# Swapping residues in a nanobody against a diguanylate cyclase

The target was a diguanylate cyclase from Gammaproteobacteria incertae sedis, possibly just one domain of it.

Target sequence: MKRARRYEKPLSVILCDLDNFKQINDSYGHQVGDEVLIVIARLILKSVRVTDFAGRWGGEEFMIICPESDLNQAIRVAEKLRMEIEMQPFSEIGQRTSSFGVASFVLGDDIDAMLKRADRCTLSCKKRW

Starting nanobody, numbered sequentially like the target: EVQLLESGGGLVQPGGSLRLSCAASGRTFILRIMGWFRQAPGKGREFVATIILGSGSTYYGDSVKGRFTISRDNSKNTAYLQMNSLRAEDTAVYYCAAMEKNWFDYDLEELYDYWGQGTQVTVSS

Folding the sequences together gives this model.
């Protein structure tokens, strides 16, 4: 937030959620679910730049902070990651999908407002995908 | 292409202190995070501490909070682990680890790219 406002550079955030993750835990146990989260984390780390920040934002949600990335650049990263997760051959649970929300910083923002917009955008994008 | 070398391990009495060092060499400019894990005999590897090299922000495992301090000297490409009030259960091989990218959920050993050989810490009377 401070960096983007200070330098008037773009800043984007990506929220990533694995579809039906509760079902994975319920059907295969928490140990299998944790292994799936580790695979997702590795895919995220392969897709982000050295200047990006990533990690779990909740138990099964991931967040990527992309300094100096505009909305279109962040969407391209999110779409690439979505496809890579879909192509991942999870050995015990089979093919799985993920949902992404993307938002860019606007003047007057704070982190909570950006995250709320990213969450809302995910719902809108799903309707048209 | 990054090597990590731990030093400073040894034998110490309960309640004593040790300082571990981890010197990074090679292409150290790519590193973003350094941290420490430990493995006691017959147990899995346990997260100890992590430092974000750019900001200096630190994170600790619950079993060492308040007793251990991680720090770094970026000019020497070295991370330090100050271990105070040592207990018998702190006996383990301590491993330095590093990442090339910023990950703020820091306790997942599977995400660290580089590992040292380990240094033994033994706490016994």
């Amino acid at each position: 937030m401070k960096r983007a406002r200070r330098y008037e550079k773009p800043l984007s955030v990506i929220l990533c959620d694995l579809d039906n993750f509760k079902q994975i835990n319920d059907s295969y146990g928490h140990q299998v679910g944790d292994e799936v989260l580790i695979v997702i984390a590795r895919l995220i780390l392969k897709s982000v730049r050295v200047t990006d920040f990533a990690g779990r934002w909740g138990g099964e949600e991931f967040m990527i902070i992309c300094p100096e990335s505009d909305l279109n650049q962040a969407i391209r990263v999110a779409e690439k990651l979505r496809m890579e997760i879909e192509m991942q051959p999870f050995s015990e649970i089979g093919q799985r999908t993920s949902s992404f929300g993307v938002a860019s910083f606007v003047l007057g923002d704070d982190i909570d407002a950006m995250l709320k917009r990213a969450d809302r955008c995910t719902l809108s994008c799903k309707k048209r995908w | 292409e990054v090597q990590l070398l731990e030093s400073g391990g040894g034998l110490v009495q309960p309640g004593g202190s040790l300082r571990l060092s981890c010197a990074a060499s090679g292409r150290t400019f790519i590193l973003r995070i350094m941290g420490w894990f430990r493995q006691a005999p017959g147990k899995g590897r346990e997260f100890v501490a992590t430092i974000i090299l750019g900001s200096g922000s630190t994170y600790y495992g619950d079993s060492v909070k308040g007793r251990f301090t991680i720090s770094r000297d970026n000019s020497k490409n070295t991370a330090y682990l100050q271990m105070n009030s040592l207990r018998a259960e702190d006996t383990a091989v301590y491993y330095c680890a590093a990442m090339e990218k910023n990950w703020f959920d820091y306790d997942l050993e599977e995400l660290y790219d580089y590992w040292g050989q380990g240094t033994q810490v033994t706490v016994s009377s």

All structures and binding effects described here were predicted by computation, not measured in a laboratory.

## 1. F104W+D107E

In the nanobody's CDR3 loop, Phe104 lay against the target's strand residues Phe53, Ala54, Gly55 and Met63, with a backbone-to-backbone hydrogen bond to Ala54. Nearby, Asp107 grazed the target's Arg56.

The mutant was predicted to perform better than the starting design and became the baseline. Trp104 kept the old contacts, reached the target's Ile65 and Arg56, and hydrogen-bonded to the Arg56 backbone. Glu107 made no lasting contact. Elsewhere, the binder's Asp105 gained a bond to that same backbone, while its Leu111 lost touch with the target's Arg42. Tryptophan's larger ring and NH donor probably explained the gain, though the swaps were not separated.

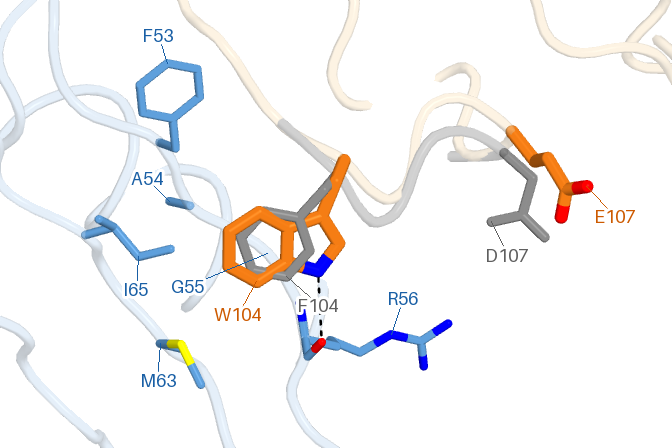
F104W+D107E beside target residues Phe53 to Arg56, Met63 and Ile65, with old side chains gray, new ones orange and the target blue. In every panel, a dashed line is a polar contact in that particular model; the description keeps to bonds found in a majority of the models.

## 2. W103Q+W104Y

The binder's Trp103 nestled between the target's helix (Ala41, Ile44, Leu45) and strands (Ala54, Gly55, Phe62). Trp104 covered the neighboring strand surface.

What these swaps did was sharply reduce predicted binding. No reliable complex emerged, so the new contacts were unknown. Glutamine probably suited Trp103's nonpolar pocket poorly, and tyrosine offered a smaller ring at 104.

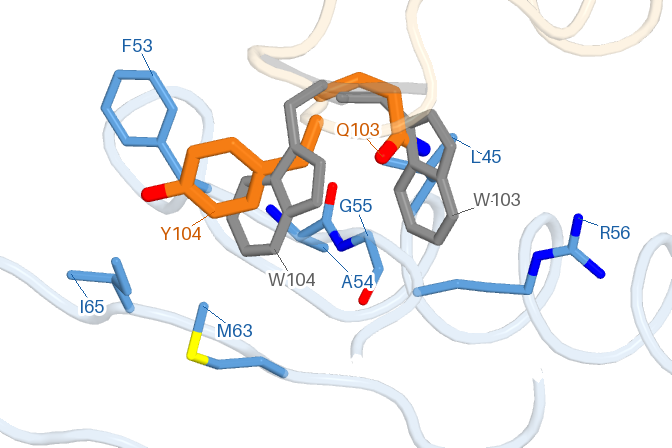
W103Q+W104Y near the target's Leu45, Phe53 to Arg56, Met63 and Ile65.

## 3. W103T+W104V

Short, beta-branched residues replaced the same two tryptophans, which together spanned the target from Ala41 and Leu45 to Met63 and Ile65.

Against the target, this mutant performed far worse than the baseline in the prediction, and its position was uncertain. Valine is hydrophobic, but neither it nor threonine could be expected to bury as much surface as an indole ring.

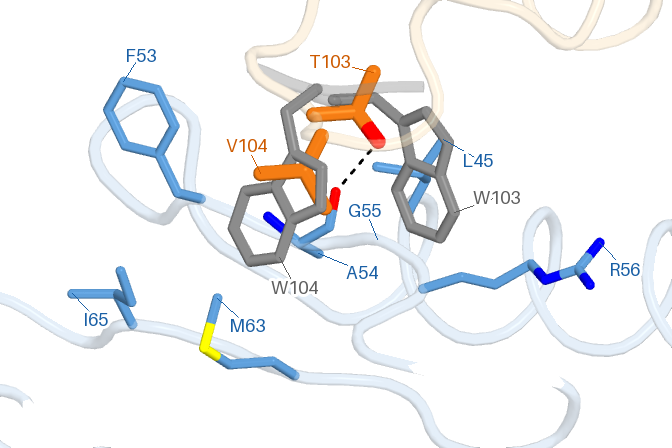
W103T+W104V with the target's Leu45, Phe53 to Arg56, Met63 and Ile65.

## 4. W103I+E110K

The binder's Trp103 occupied the pocket between helix and strands. Its Glu110 rested against the target's Ile38 and hydrogen-bonded through its own backbone to Arg42.

With both swaps introduced, predicted affinity fell steeply, and no binding arrangement was trustworthy. Isoleucine may have underfilled the pocket, while lysine may have been repelled by Arg42. Either could have been responsible.

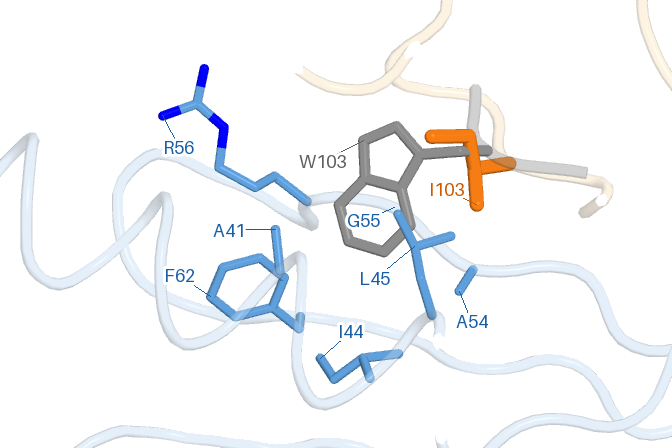
W103I among the target's Ala41, Ile44, Leu45, Ala54 and Phe62.

## 5. N102L+L108F

The binder's Asn102 hydrogen-bonded to the backbone of the target's Val50, touched Phe53 and paired backbones with Ala54. Leu108 leaned on the target's Ile38.

The computed call on this pair was worse than the baseline. Leu102 retained the Phe53 and Ala54 interactions but lost the Val50 bond, which a hydrocarbon side chain cannot make. Phe108 touched Arg56 instead of Ile38. The missing bond was a plausible cause, though the shift at 108 may have contributed.

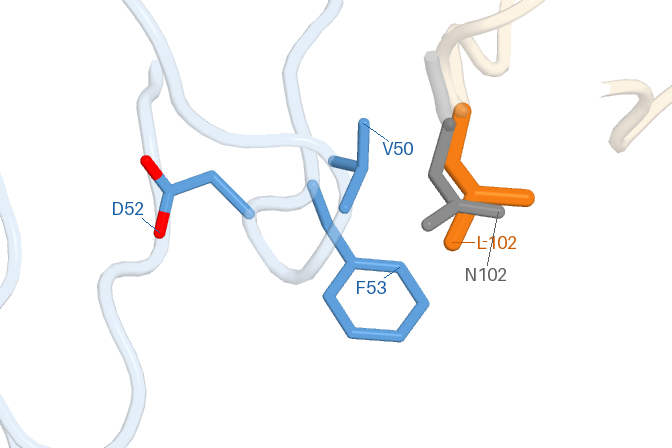
N102L next to the target's Val50, Asp52 and Phe53.

## 6. W104Y+L108Y

Tyrosine replaced both the binder's Trp104, which covered the target's strands and bonded to the Arg56 backbone, and its Leu108, which contacted Ile38.

For this mutant, predicted binding was much lower, with no dependable placement on the target. Tyrosine's hydroxyl sits differently from tryptophan's NH and may have fitted poorly at 104. A ring at 108 may also have crowded the loop.

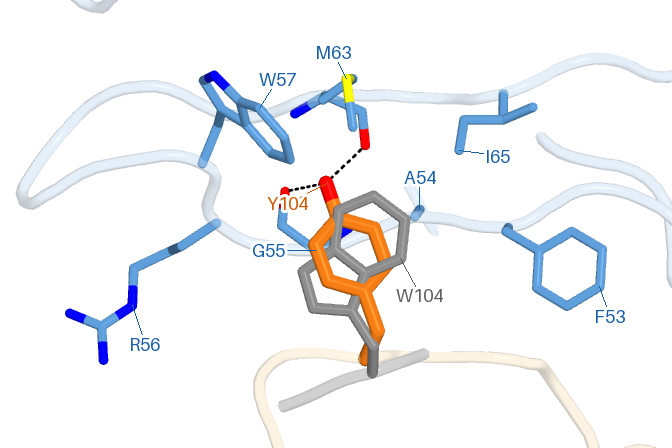
W104Y against the target's Phe53 to Trp57, Met63 and Ile65.

## 7. I30S+L108V

Ile30, in the binder's CDR1, had no persistent contact with the target. Leu108 lay against the target's Ile38.

This mutant was predicted to outperform the baseline, and both swaps were carried forward. Ser30 also stayed clear of the target, and Val108 only brushed Ile38. The contacts did not explain the gain, but they suggested that close packing at 108 was dispensable.

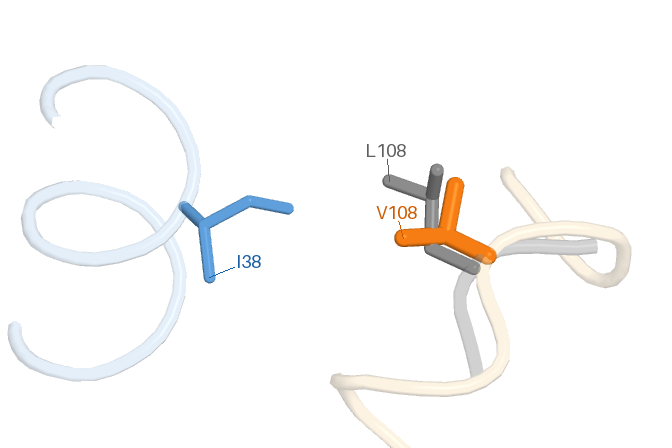
L108V beside the target's Ile38.

## 8. D105N+E109P+E110Q

Three acidic binder residues changed. Asp105 touched the target's Arg56 and bonded to its backbone, Glu109 made no stable contact, and Glu110 met Ile38 and Arg42.

Together, the swaps boosted predicted binding, making this the new baseline. Asn105 kept the Arg56 interactions and added contact with Gly55. Gln110 behaved like the glutamate, and Pro109 did not engage the target. Asparagine's amide, which can donate as well as accept hydrogen bonds, may have suited the exposed backbone, and proline may have stiffened the loop. No single swap could be credited.

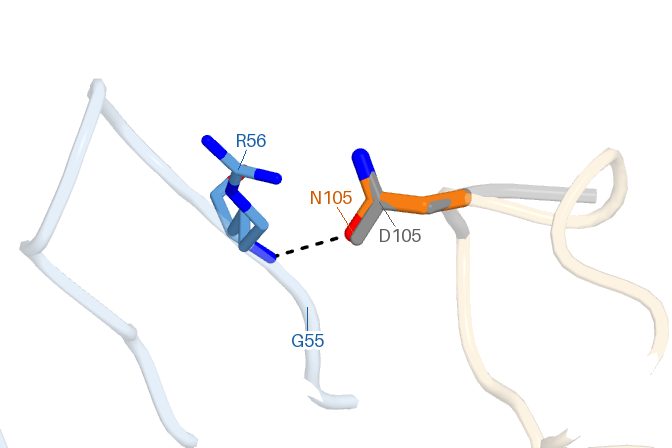
D105N alongside the target's Gly55 and Arg56.

## 9. N102W+L111Q

The binder's Asn102 bonded to the backbone of the target's Val50 and Ala54. Leu111 sat on the helix at Ala41 and Leu45.

In the model, the mutant performed far worse than the baseline and could not be placed reliably. Tryptophan was probably too bulky for asparagine's site, while glutamine would have put a polar group on a nonpolar patch.

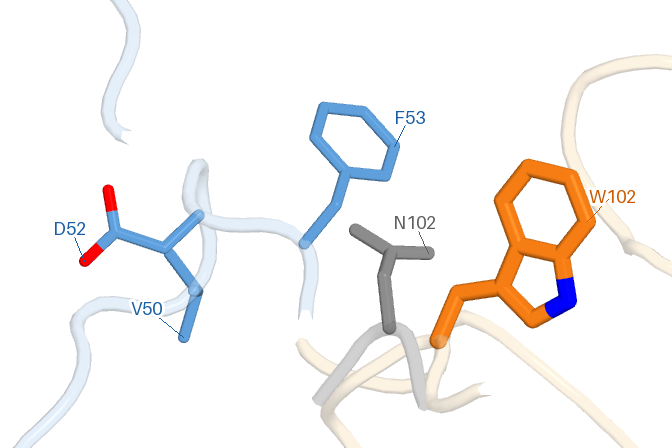
N102W laid onto the baseline's pose, near the target's Val50, Asp52 and Phe53.

## 10. R32W+W104F

Arg32, in the binder's CDR1, only skimmed the target's Val50. Trp104 lay across Phe53 to Arg56 and Met63.

With these swaps introduced, computed affinity dropped sharply, leaving the bound structure unresolved. Phenylalanine lacks the ring NH, but it had sat on the target in the starting design. That cast suspicion on Trp32 or the combination, although Arg32's faint contact offered little explanation.

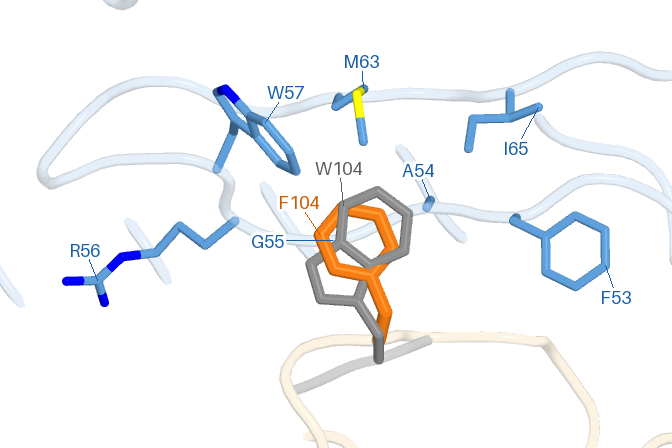
W104F with the target's Phe53 to Trp57, Met63 and Ile65.

## 11. N102V+W104F

The binder's Asn102 and Trp104 both paired backbones with the target's Ala54. They also bonded to the backbone of Val50 and Arg56, respectively.

The predicted verdict was far worse than the baseline, with no credible docking. Neither new side chain can form hydrogen bonds, so the loop may have lost an anchor on each side of Ala54.

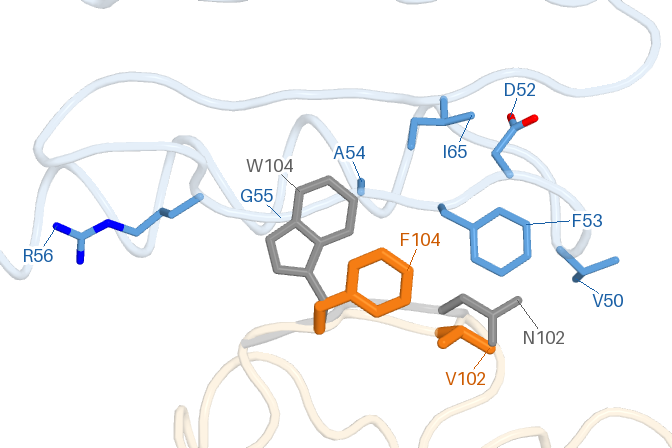
N102V+W104F laid onto the baseline's pose, beside the target's Val50, Asp52 to Arg56 and Ile65.

## 12. W104F+N105D

These swaps restored two starting residues. The binder's Trp104 and Asn105 each touched the target's Gly55 and Arg56 and bonded to the Arg56 backbone.

For this pair, modelled binding was lower than the baseline's. Phe104 kept Phe53, Ala54, Gly55 and Met63 but lost Arg56, and Asp105 only grazed Gly55 and Arg56. Both bonds to the Arg56 backbone disappeared, which likely mattered. Asp105 had made its bond when next to Trp104, so the two positions probably cooperated.

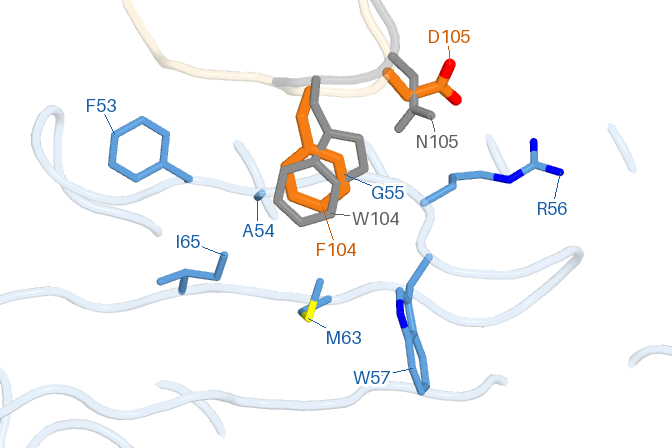
W104F+N105D facing the target's Phe53 to Trp57, Met63 and Ile65.

## 13. N102H+L111F

The binder's Asn102 touched the target's Phe53 and bonded to the Val50 and Ala54 backbone, while Leu111 covered Ala41 and Leu45.

The mutant was predicted to perform much worse than the baseline, and its orientation was unclear. Histidine can donate a hydrogen bond and phenylalanine is hydrophobic, so the trouble may have been shape: both put rigid rings where smaller side chains had fitted.

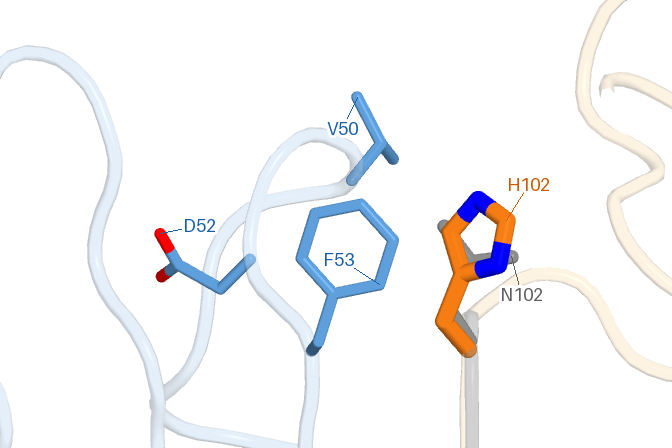
N102H by the target's Val50, Asp52 and Phe53.

## 14. K101R+Q110G

The binder's Lys101 lay along the target's Leu45, Arg49 and Val50 and bonded to the backbone of Leu45 and Val48. Gln110 touched Ile38 and used its backbone to bond to Arg42.

The effect of the pair was to reduce predicted binding. Arg101 kept the packing and the Val48 bond but lost the Leu45 bond. Gly110 still bonded to Arg42 but no longer touched Ile38. Lysine's compact amino group may have fitted the helix end better than arginine's flat tip, and glycine may also have loosened the loop.

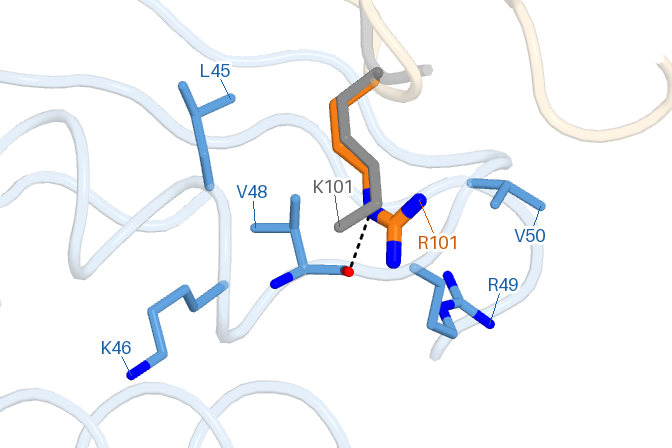
K101R near the target's Leu45, Lys46, Val48, Arg49 and Val50.

## 15. W103D+L111I

The binder's Trp103 filled the pocket between the target's helix and strands, and Leu111 shared its contacts with Ala41 and Leu45.

By prediction, the mutant performed far worse than the baseline, yielding no convincing complex. Burying aspartate's charge in a nonpolar pocket would be costly, making it the likelier cause, though isoleucine's different branching was not tested alone.

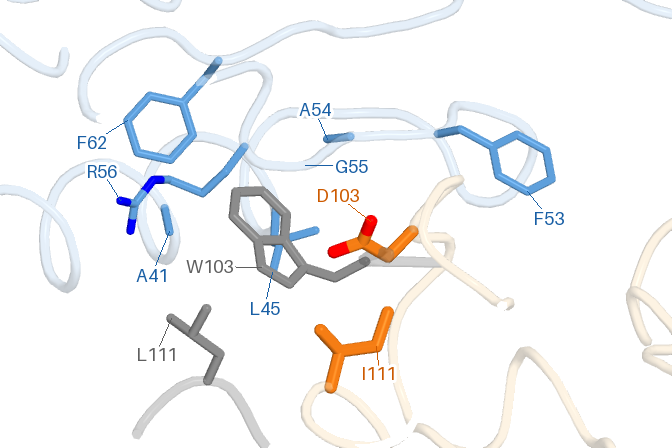
W103D+L111I with the target's Ala41, Leu45, Phe53 to Arg56 and Phe62.

## 16. N105R+L111Y

The binder's Asn105 sat against the target's Gly55 and Arg56, bonding to the latter's backbone. Leu111 rested on Ala41 and Leu45.

With both swaps in place, expected affinity fell a long way, and the pose was doubtful. Arg105 would have brought a positive charge beside the target's Arg56, and tyrosine may have been too large for the helix patch.

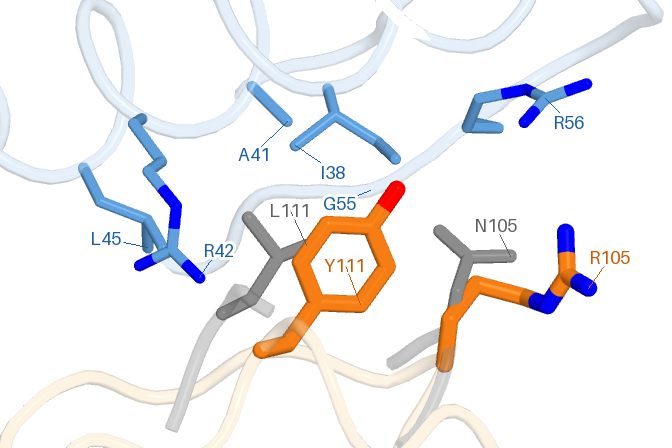
N105R+L111Y near the target's Ile38, Ala41, Arg42, Leu45, Gly55 and Arg56.

## 17. R32K+L111E

The binder's Arg32 lightly touched the target's Val50, and Leu111 shielded Ala41 and Leu45.

The computed call was far worse than the baseline, without a reliable bound structure. Lysine preserved the charge at 32, so the more probable cause was glutamate's charge on a hydrophobic surface, despite the target's Arg42 nearby.

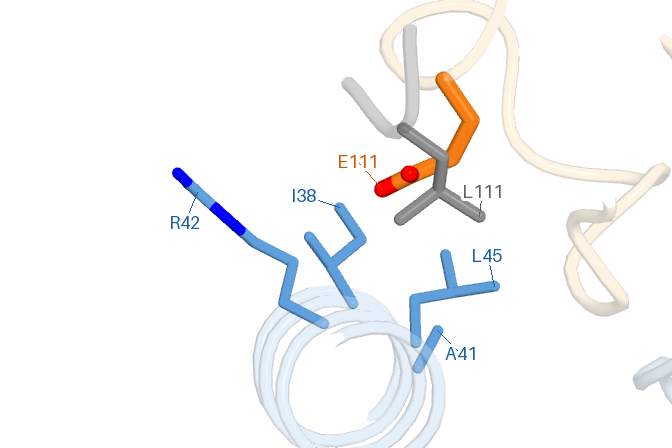
L111E beside the target's Ile38, Ala41, Arg42 and Leu45.

## The final design and the target's preferences

The best design was mutant 8, carrying I30S+F104W+D105N+D107E+L108V+E109P+E110Q. It was predicted to bind far better than the starting nanobody, with a confidently modelled interface.

Final sequence: EVQLLESGGGLVQPGGSLRLSCAASGRTFSLRIMGWFRQAPGKGREFVATIILGSGSTYYGDSVKGRFTISRDNSKNTAYLQMNSLRAEDTAVYYCAAMEKNWWNYEVPQLYDYWGQGTQVTVSS

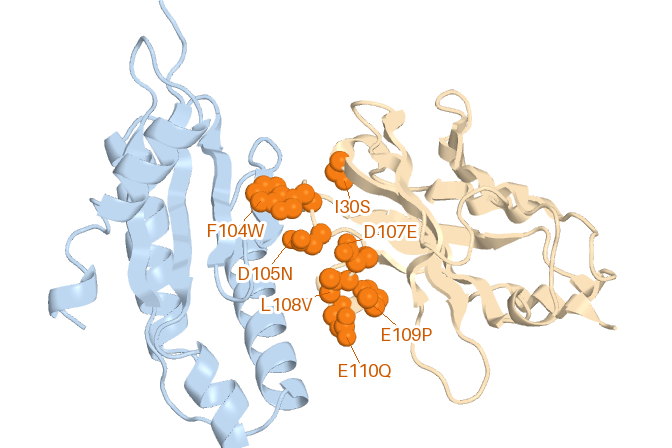
The whole final complex, with the target pale blue, the binder pale orange and side chains that differ from the start as orange spheres.

The predictions favored a CDR3 that combined a hydrophobic core with hydrogen bonds to the target's backbone. The core was Trp103 between helix and strands, Trp104 across the strands, and Leu111 on the target's Ala41 and Leu45. Around it, Lys101 bonded to the target's Leu45 and Val48, Asn102 to Val50 and Ala54, and Trp104 and Asn105 to Arg56. Gln110 supplied a side chain against Ile38 and a backbone bond to Arg42, while a small valine sufficed at 108.

The predictions disfavored mutants with smaller or polar residues at 103, smaller residues at 104, and rings or hydrocarbon side chains at 102. The same went for arginine at 101 or 105, glycine or lysine at 110, and every replacement tried for Leu111 or Arg32. Because swaps always came in groups, these preferences remained inferences, best supported where several different substitutions pointed the same way, as at 102, 103, 104 and 111.